Side-chain changes in an antibody Fv against a PilZ domain-containing protein

A threonine on one strand of the target, a PilZ domain-containing protein, lay where three loops of the starting antibody Fv met. All structures and outcomes described here were computed, and none was measured in an experiment.

Target sequence: MIQDTRRAPRRQPTDLVPVTDMLSEAQIGRLGNVSETGMLLLASVPLHDDALYQLRFALPERAGRATEIDVGVHLLWSEAAHAPGQAWAGFRFLTMSEPHRQRLRAWIAEEHLV

Starting Fv: VH: QVQLQESGPGLVKPSETLSLTCTVSGFSLNYYFVHWVRQAPGKGLEWLGVILDDGYRLYNTPFTSRLTISVDTSKNQFSLKLSSVTAADTAVYYCARLDVVEFDHWGQGTLVTVSS VL: EIVLTQSPDFQSVTPKEKVTITCRASQSVAKLLHWYQQKPDQSPKLLIKHASELVSGIPSRFSGSGSGTDFTLTINSLEAEDAATYYCQQAVPFIVTFGQGTKLEIK

In silico complex, binder last:
Amino acid sequence: MIQDTRRAPRRQPTDLVPVTDMLSEAQIGRLGNVSETGMLLLASVPLHDDALYQLRFALPERAGRATEIDVGVHLLWSEAAHAPGQAWAGFRFLTMSEPHRQRLRAWIAEEHLV
Amino acid sequence: QVQLQESGPGLVKPSETLSLTCTVSGFSLNYYFVHWVRQAPGKGLEWLGVILDDGYRLYNTPFTSRLTISVDTSKNQFSLKLSSVTAADTAVYYCARLDVVEFDHWGQGTLVTVSS
Amino acid sequence: EIVLTQSPDFQSVTPKEKVTITCRASQSVAKLLHWYQQKPDQSPKLLIKHASELVSGIPSRFSGSGSGTDFTLTINSLEAEDAATYYCQQAVPFIVTFGQGTKLEIK
């Protein structure tokens, strides 16, 4: 078994984190795991292969605060999920502001402190 | 500190190729796209195009046949080439950094005059 | 392609007055509409992002509103230094368009 040790650390939220398409303003799914370089989405709507999107989600922060993260993304792959009408979708990040990137990095690092 | 600086010749002859460089510093090229925008004297802002980090190019439709945008990540440089120029291509040329959906930083701009 | 149409093209204004500039998109851009100020011989400067979010360092007399196709930039007590051309912009999905500009002059 070969592991890709070059992959960035990932974190999966414990609560549901909705992901919104910034243009349609519609929820397109919920956040799976996420790293500094990409995200997994459990999509609840059809997505277009190889398309670009601008997405928004709120990271759950300590003390009940949430930080909205805006990202430009490229859909790399999708495949049917176990539940009908759902698909797993893998995105790579194209654009993210430095403040949002730092918040995401810190949020991922909380899980890896141990 | 985010910086973008355009450079290149200020005068180009008609029918030749306009060639510009944008040198950037203070941010990661992995998370920001640098676009080219121009402004003819006394006119509005006109978007030219962008190169994505995988080499895919998005150009404004009127420029599709004449425009080439490229990047040299080892030098932190973006290049613009516009072929077959005419007097209508006289403009101030900017490079600008897109932060997801908005331009948060702009270069100073460089005037290119197309004249015989 | 999304066309952005600004109004007015030009306005002569007196200091301390309230100024309103509009931008209409040919199709919905949600709140993804941004405003820039450009003074003579200078690069554009971002004022308002996401229709209504004031950028850090921009005076609070500037505000933005709107969603969908109709957007407004407001300057609540015009200062002489606000004489400039103002542009709206969208980039969805990554194809950029600008409004034609609105020039403000101080009378």
């Amino acid at each position: 078994m070969i592991q890709d040790t070059r992959r960035a650390p990932r974190r999966q939220p414990t609560d549901l984190v909705p992901v919104t398409d910034m243009l349609s303003e519609a929820q397109i799914g919920r956040l799976g795991n996420v790293s500094e370089t990409g995200m997994l989405l459990l999509a609840s709507v059809p997505l277009h292969d190889d398309a670009l999107y601008q997405l928004r989600f709120a990271l759950p922060e300590r003390a009940g605060r949430a930080t909205e993260i805006d990202v430009g993304v490229h859909l790399l792959w999708s495949e049917a999920a176990h539940a009908p009408g759902q698909a797993w979708a893998g995105f790579r990040f194209l654009t993210m502001s430095e403040p949002h990137r730092q918040r995401l990095r810190a949020w991922i690092a909380e899980e890896h402190l141990v | 500190q985010v910086q973008l600086q355009e450079s290149g010749p200020g005068l180009v002859k008609p029918s030749e190729t306009l060639s510009l460089t944008c040198t950037v510093s203070g941010f990661s090229l992995n998370y920001y796209f640098v676009h080219w925008v121009r402004q003819a004297p006394g006119k509005g802002l006109e978007w030219l195009g962008v190169i994505l980090d995988d080499g895919y190019r998005l150009y404004n439709t009127p420029f599709t046949s004449r425009l080439t945008i490229s990047v040299d990540t080892s030098k932190n440089q973006f290049s613009l080439k516009l072929s077959s120029v005419t007097a209508a291509d006289t403009a101030v040329y900017y490079c600008a950094r897109l932060d997801v959906v908005e331009f948060d930083h702009w270069g100073q701009g460089t005037l290119v005059t197309v004249s015989s | 392609e999304i066309v952005l149409t600004q109004s007015p093209d030009f306005q002569s204004v007196t200091p301390k007055e309230k100024v309103t500039i509009t931008c209409r998109a040919s199709q919905s851009v949600a709140k993804l509409l941004h405003w820039y100020q450009q003074k003579p011989d200078q690069s554009p400067k971002l004022l308002i992002k996401h229709a209504s979010e004031l950028v850090s360092g921009i005076p609070s007399r500037f505000s933005g509103s709107g969603s969908g196709t109709d957007f407004t930039l407001t300057i609540n007590s015009l200062e002489a230094e606000d004489a400039a051309t103002y542009y709206c912009q969208q980039a969805v999905p990554f194809i950029v368009t600008f409004g034609q500009g609105t020039k403000l002059e101080i009378k």

Residues were numbered sequentially along each chain, not by an antibody scheme, making that threonine target T95. Each variant was built from and compared with the working design, meaning the best so far, which at first was the starting Fv.

Variant 1. Light-chain H50N replaced a CDR-L2 histidine that hydrogen-bonded to target R56. The change was expected to reduce affinity sharply and was dropped. The complex could not be modelled reliably, so the new contacts were unknown. Asparagine may have been too short to preserve the bond.

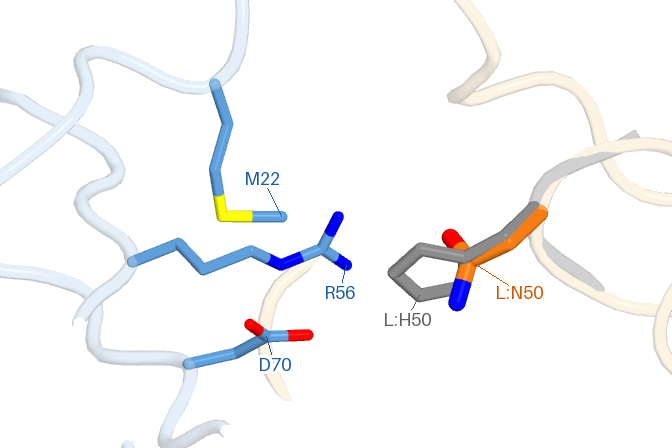
Light-chain H50N overlaid on the starting pose near target M22, R56 and D70, with the old side chain gray, the new one orange and target residues blue. Only one of the repeated predictions is pictured each time, with dashes for its possible hydrogen bonds; the discussion ignores those that don't recur across predictions.

Variant 2. Light-chain F94L altered a CDR-L3 residue whose ring rested against target L52, G72, L94 and T95. A large predicted loss followed, and phenylalanine stayed. No dependable binding geometry emerged, but leucine probably covered this mostly nonpolar patch less well than a broad, flat ring.

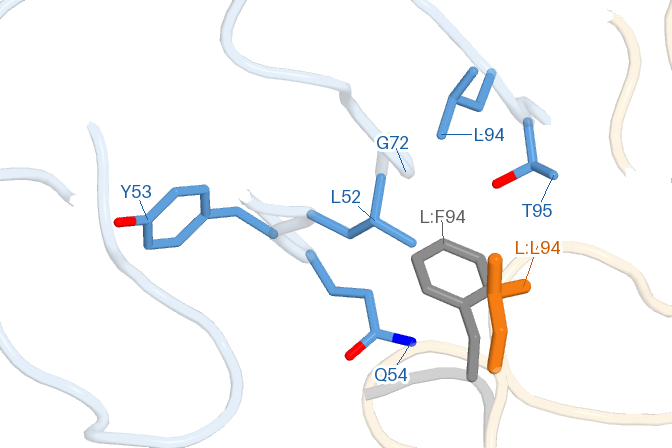
Light-chain F94L overlaid on the starting pose near target L52, Q54, G72, L94 and T95.

Variant 3. Heavy-chain F33L made the same exchange in CDR-H1, where the ring touched target L94 and T95. It was expected to enhance affinity greatly and became the working design. Leucine kept only the T95 contact, while heavy-chain Y31, L52 and V100 gained contacts with target E36, L52 and M22, respectively. The smaller side chain may have let the surrounding loops settle closer.

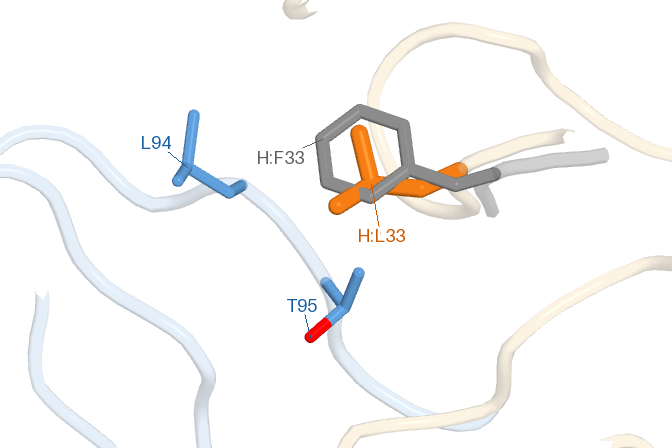
Heavy-chain F33L beside target L94 and T95.

Variant 4. Heavy-chain V100I enlarged a CDR-H3 valine that sat against target M22, Q54, D70, V71 and T95, its backbone hydrogen-bonded to Q54. The result was a predicted loss, so valine was retained. Isoleucine kept those neighbors and reached target M96, but the hydrogen bond disappeared, suggesting that the extra carbon displaced the backbone in a tight site.

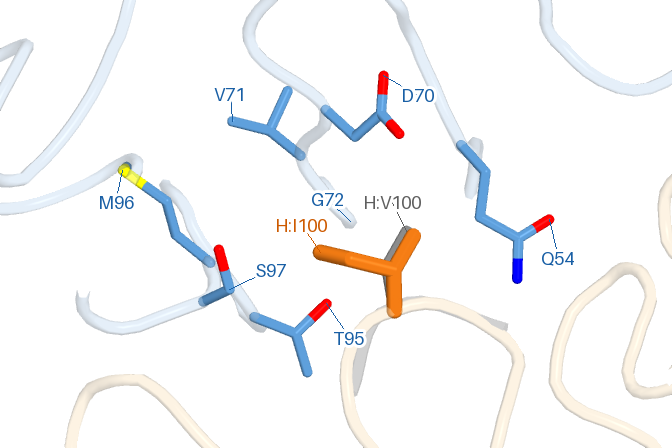
Heavy-chain V100I among target Q54, D70, V71, T95 and M96.

Variant 5. Heavy-chain V100I + light-chain V92N combined that change beside target Q54 with one at a CDR-L3 valine touching target L23. The pair produced a large predicted loss and was set aside. Isoleucine behaved as before, asparagine still met target L23, and heavy-chain Y31 lost its packing against target E36. Because the pair fared worse than V100I alone, placing a polar amide against leucine probably added a cost.

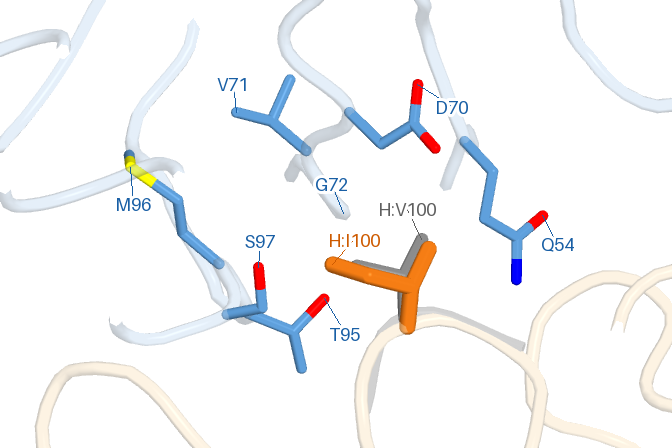
Heavy-chain V100I in the paired variant, near target Q54, D70, V71, T95 and M96.

Variant 6. Heavy-chain Y56K replaced a CDR-H2 tyrosine that had no consistent contact with the target. This gave a predicted gain and joined F33L in the working design. The lysine only grazed target D50, although attraction between opposite charges could have helped without close packing.

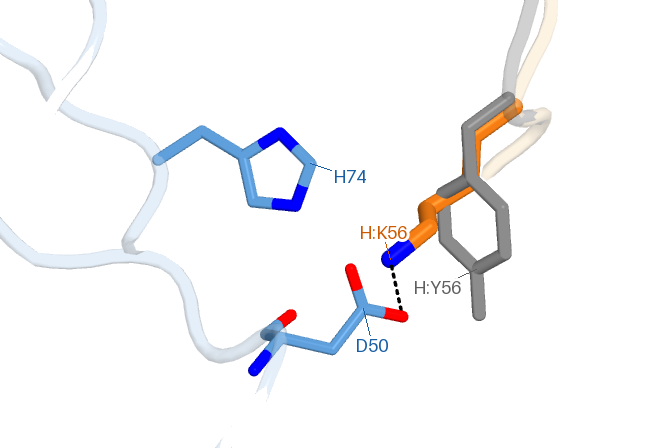
Heavy-chain Y56K near target D50 and H74.

Variant 7. Heavy-chain Y31N + light-chain V92N changed a CDR-H1 tyrosine and the valine beside target L23. The tyrosine had hydrogen-bonded to the backbones of target E36 and M96 and lain against M96 and R101. Together the changes were expected to reduce affinity, and neither was kept. Heavy-chain N31 retained the M96 bond and R101 contact but not the E36 bond. Light-chain N92 still touched target L23, while heavy-chain V101 parted from target M22. The amide beside L23 may again have been unfavorable, but this pair did not isolate it.

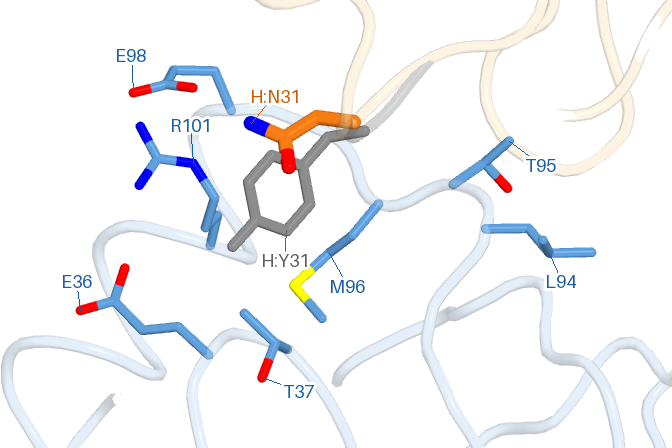
Heavy-chain Y31N near target E36, M96 and R101.

Variant 8. Heavy-chain Y31L + light-chain F94Q replaced the same tyrosine and the ring covering target L52, Q54, G72 and L94. A predicted loss left the working design as it was. Leucine kept the backbone bond to target M96 and touched E98 and R101, whereas glutamine reached only target L52. Heavy-chain V100 and V101 both lost target M22, and the V100 backbone bond moved from target Q54 to T95. Removing the ring plausibly loosened this region, though either change could have contributed.

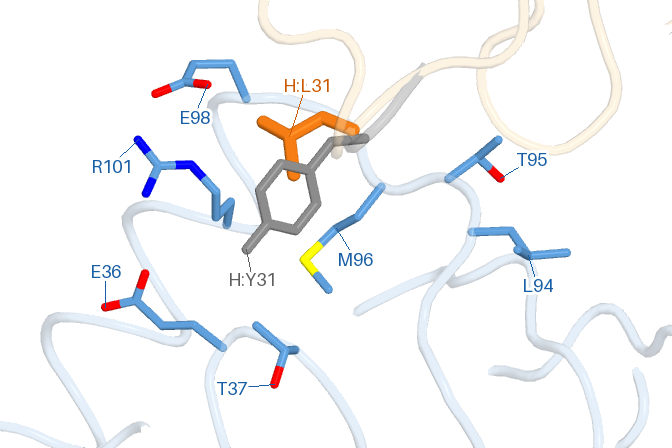
Heavy-chain Y31L near target E36, M96, E98 and R101.

Variant 9. Light-chain V29I lengthened a CDR-L1 residue in marginal contact with target L23. Predicted affinity was essentially unchanged, and valine remained. Isoleucine made the same glancing contact, so its added carbon apparently found little to cover.

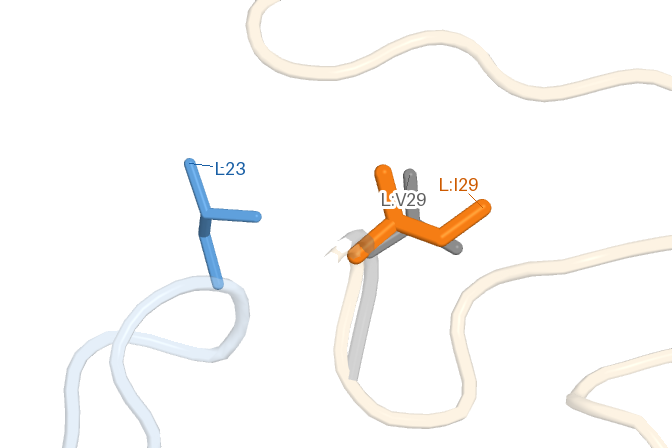
Light-chain V29I beside target L23.

Variant 10. Heavy-chain D54E + E102F changed a CDR-H2 aspartate salt-bridged to target R92 and a CDR-H3 glutamate with no lasting target contact. The pair was expected to enhance affinity, and both changes entered the working design. Heavy-chain E54 kept the salt bridge, while F102 likewise found no steady partner on the target. Heavy-chain Y31 and D53 gained hydrogen bonds to target T95 and H74, respectively, and heavy-chain L33 reached target L94. Either the longer acid or an indirect effect on CDR-H3 might have improved the fit, and their contributions could not be separated.

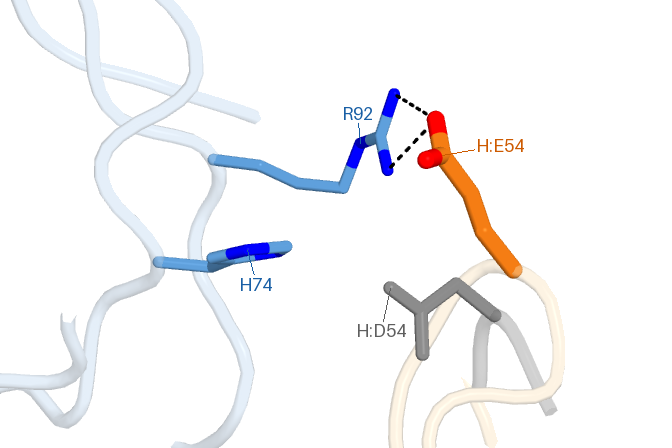
Heavy-chain D54E near target H74 and R92.

Variant 11. Heavy-chain Y31N, now alone, removed the tyrosine that contacted target E36, T95, M96 and R101. Neither a gain nor a loss was predicted, so tyrosine stayed. Asparagine gave up E36 and T95 but preserved the backbone pairing with M96 and added a backbone hydrogen bond to R101, while several neighboring contacts rearranged. This position seemed to work mainly through its backbone. That pointed to light-chain V92N as the likelier liability in variant 7, although the working design had since changed.

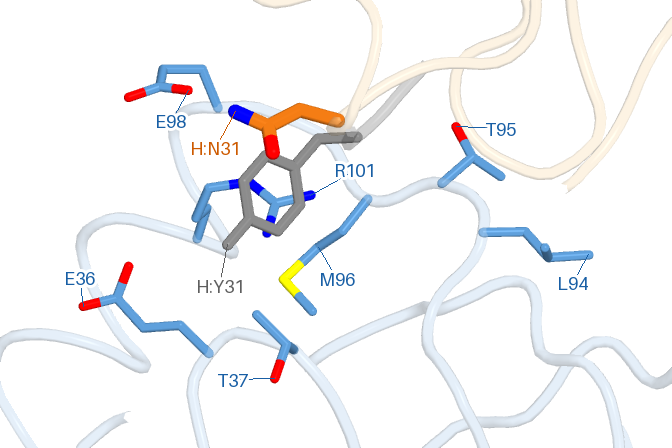
Heavy-chain Y31N near target E36, T95, M96 and R101.

Variant 12. Light-chain V92L put a larger nonpolar residue in place of the valine against target L23. The change was predicted to be neutral and was not adopted. Leucine maintained the contact. Taken with the asparagine variants, this suggested that nonpolar character mattered more here than exact size.

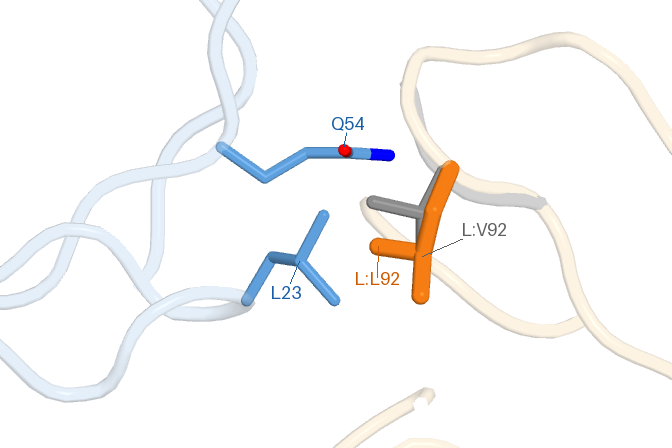
Light-chain V92L near target L23 and Q54.

Variant 13. Heavy-chain V100S + light-chain F94T introduced two small polar residues. The valine had touched target M22, Q54, D70, V71 and T95, and the phenylalanine target L52, Q54, G72, L94 and T95. The predicted loss was large, and both changes were discarded. Serine made only a hydrogen bond to target Q54, and threonine touched only target L52. The contacts gained in variant 10 vanished, although heavy-chain L52 and V71 newly met target L94 and M1, respectively. Lost nonpolar packing at the center was the likely cause, with neither change isolated.

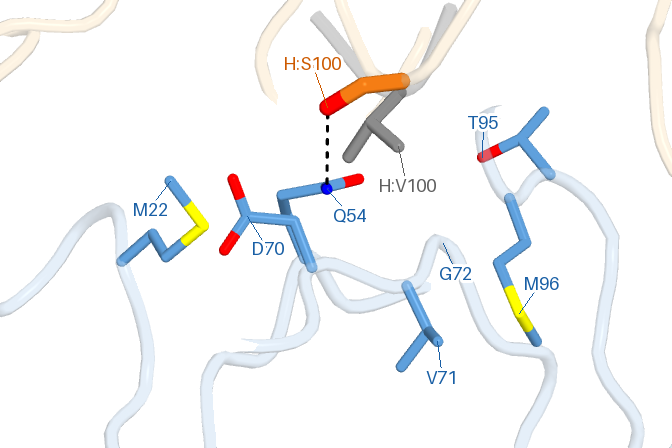
Heavy-chain V100S among target M22, Q54, D70, V71 and T95.

Variant 14. Heavy-chain V101T swapped a methyl group for a hydroxyl on a CDR-H3 residue touching target M22 and Q54. Expected affinity held steady, and the working design kept valine. Threonine retained only Q54, implying that this residue's contact with M22 was dispensable.

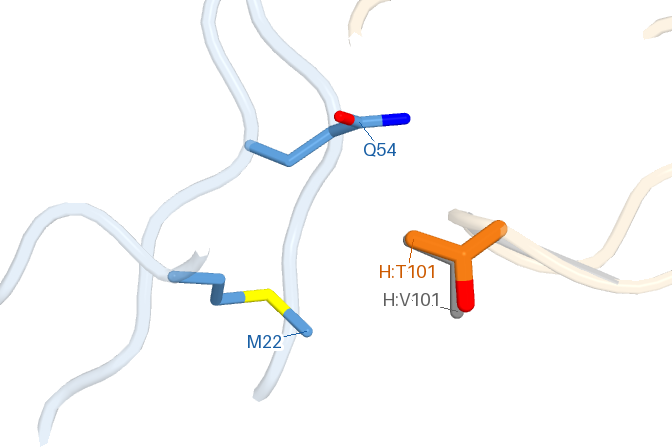
Heavy-chain V101T beside target M22 and Q54.

Variant 15. Light-chain V29I was repeated on the updated working design, where the valine still just brushed target L23. Again no appreciable change was predicted, and it was not carried forward. Isoleucine also only skimmed L23, consistent with a peripheral position.

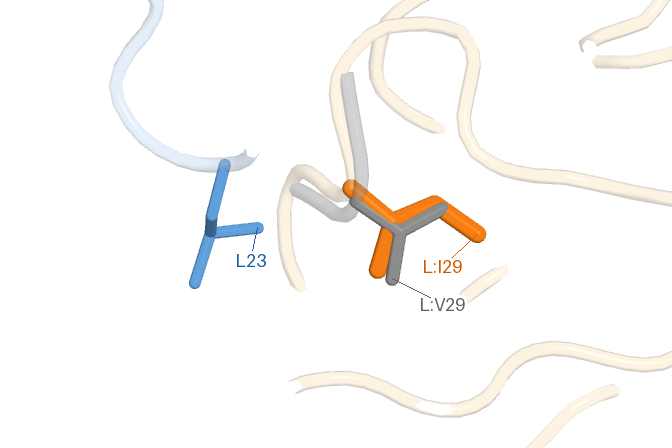
Light-chain V29I next to target L23.

Variant 16. Light-chain P93F replaced a CDR-L3 proline lying against target L52. Predicted affinity stayed about level, so proline was retained. Phenylalanine instead touched target L23 and hydrogen-bonded through its backbone to target Q54, while heavy-chain L58 lost contact with target L52. The new and lost interactions may have cancelled out.

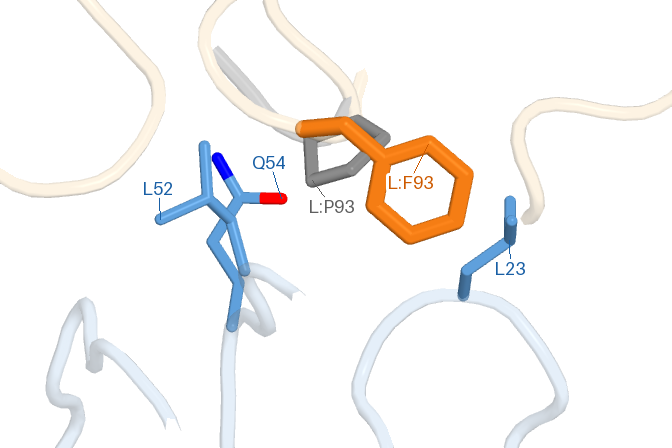
Light-chain P93F near target L23, L52 and Q54.

The best design overall carried heavy-chain F33L + D54E + Y56K + E102F with an unchanged light chain. Its interface was modelled with confidence, and it showed a large predicted gain in affinity over the start.

Final Fv: VH: QVQLQESGPGLVKPSETLSLTCTVSGFSLNYYLVHWVRQAPGKGLEWLGVILDEGKRLYNTPFTSRLTISVDTSKNQFSLKLSSVTAADTAVYYCARLDVVFFDHWGQGTLVTVSS VL: EIVLTQSPDFQSVTPKEKVTITCRASQSVAKLLHWYQQKPDQSPKLLIKHASELVSGIPSRFSGSGSGTDFTLTINSLEAEDAATYYCQQAVPFIVTFGQGTKLEIK

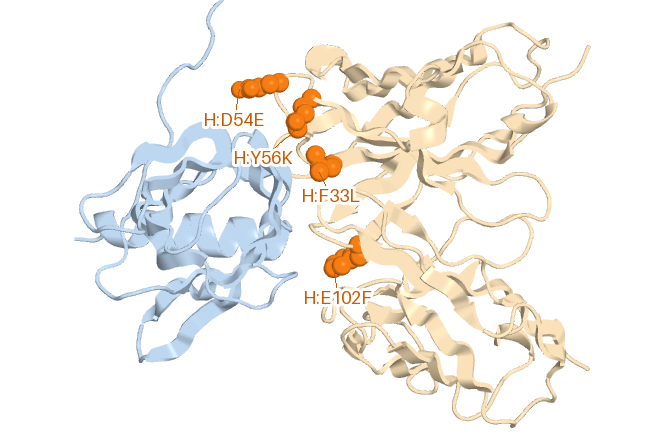
The whole final complex, with the target pale blue, the binder pale orange and side chains that differ from the start shown as orange spheres.

The predictions favored closely fitted nonpolar side chains around target T95. These were an aromatic ring at light-chain 94, valine at heavy-chain 100 with its backbone bonded to target Q54 and T95, and leucine in preference to phenylalanine at heavy-chain 33. Beside this center they favored complementary charges, with heavy-chain D53 and E54 paired with target R92, and heavy-chain K56 forming a salt bridge to target D50 in the final model. The benefit of heavy-chain E54 was seen only together with F102. Valine or leucine suited light-chain 92 against target L23, and histidine was preferred to asparagine at light-chain 50, although its starting bond to target R56 was not evident in the final model.

Heavy-chain 31 kept its backbone pairing with target M96 with every side chain tried there and accepted asparagine. Heavy-chain 101 and light-chain 29 and 93 also tolerated their single changes. The predictions argued against extra bulk at heavy-chain 33 or 100, against removing the ring at light-chain 94 and, on the evidence of paired changes only, against small polar residues at heavy-chain 100 or light-chain 92.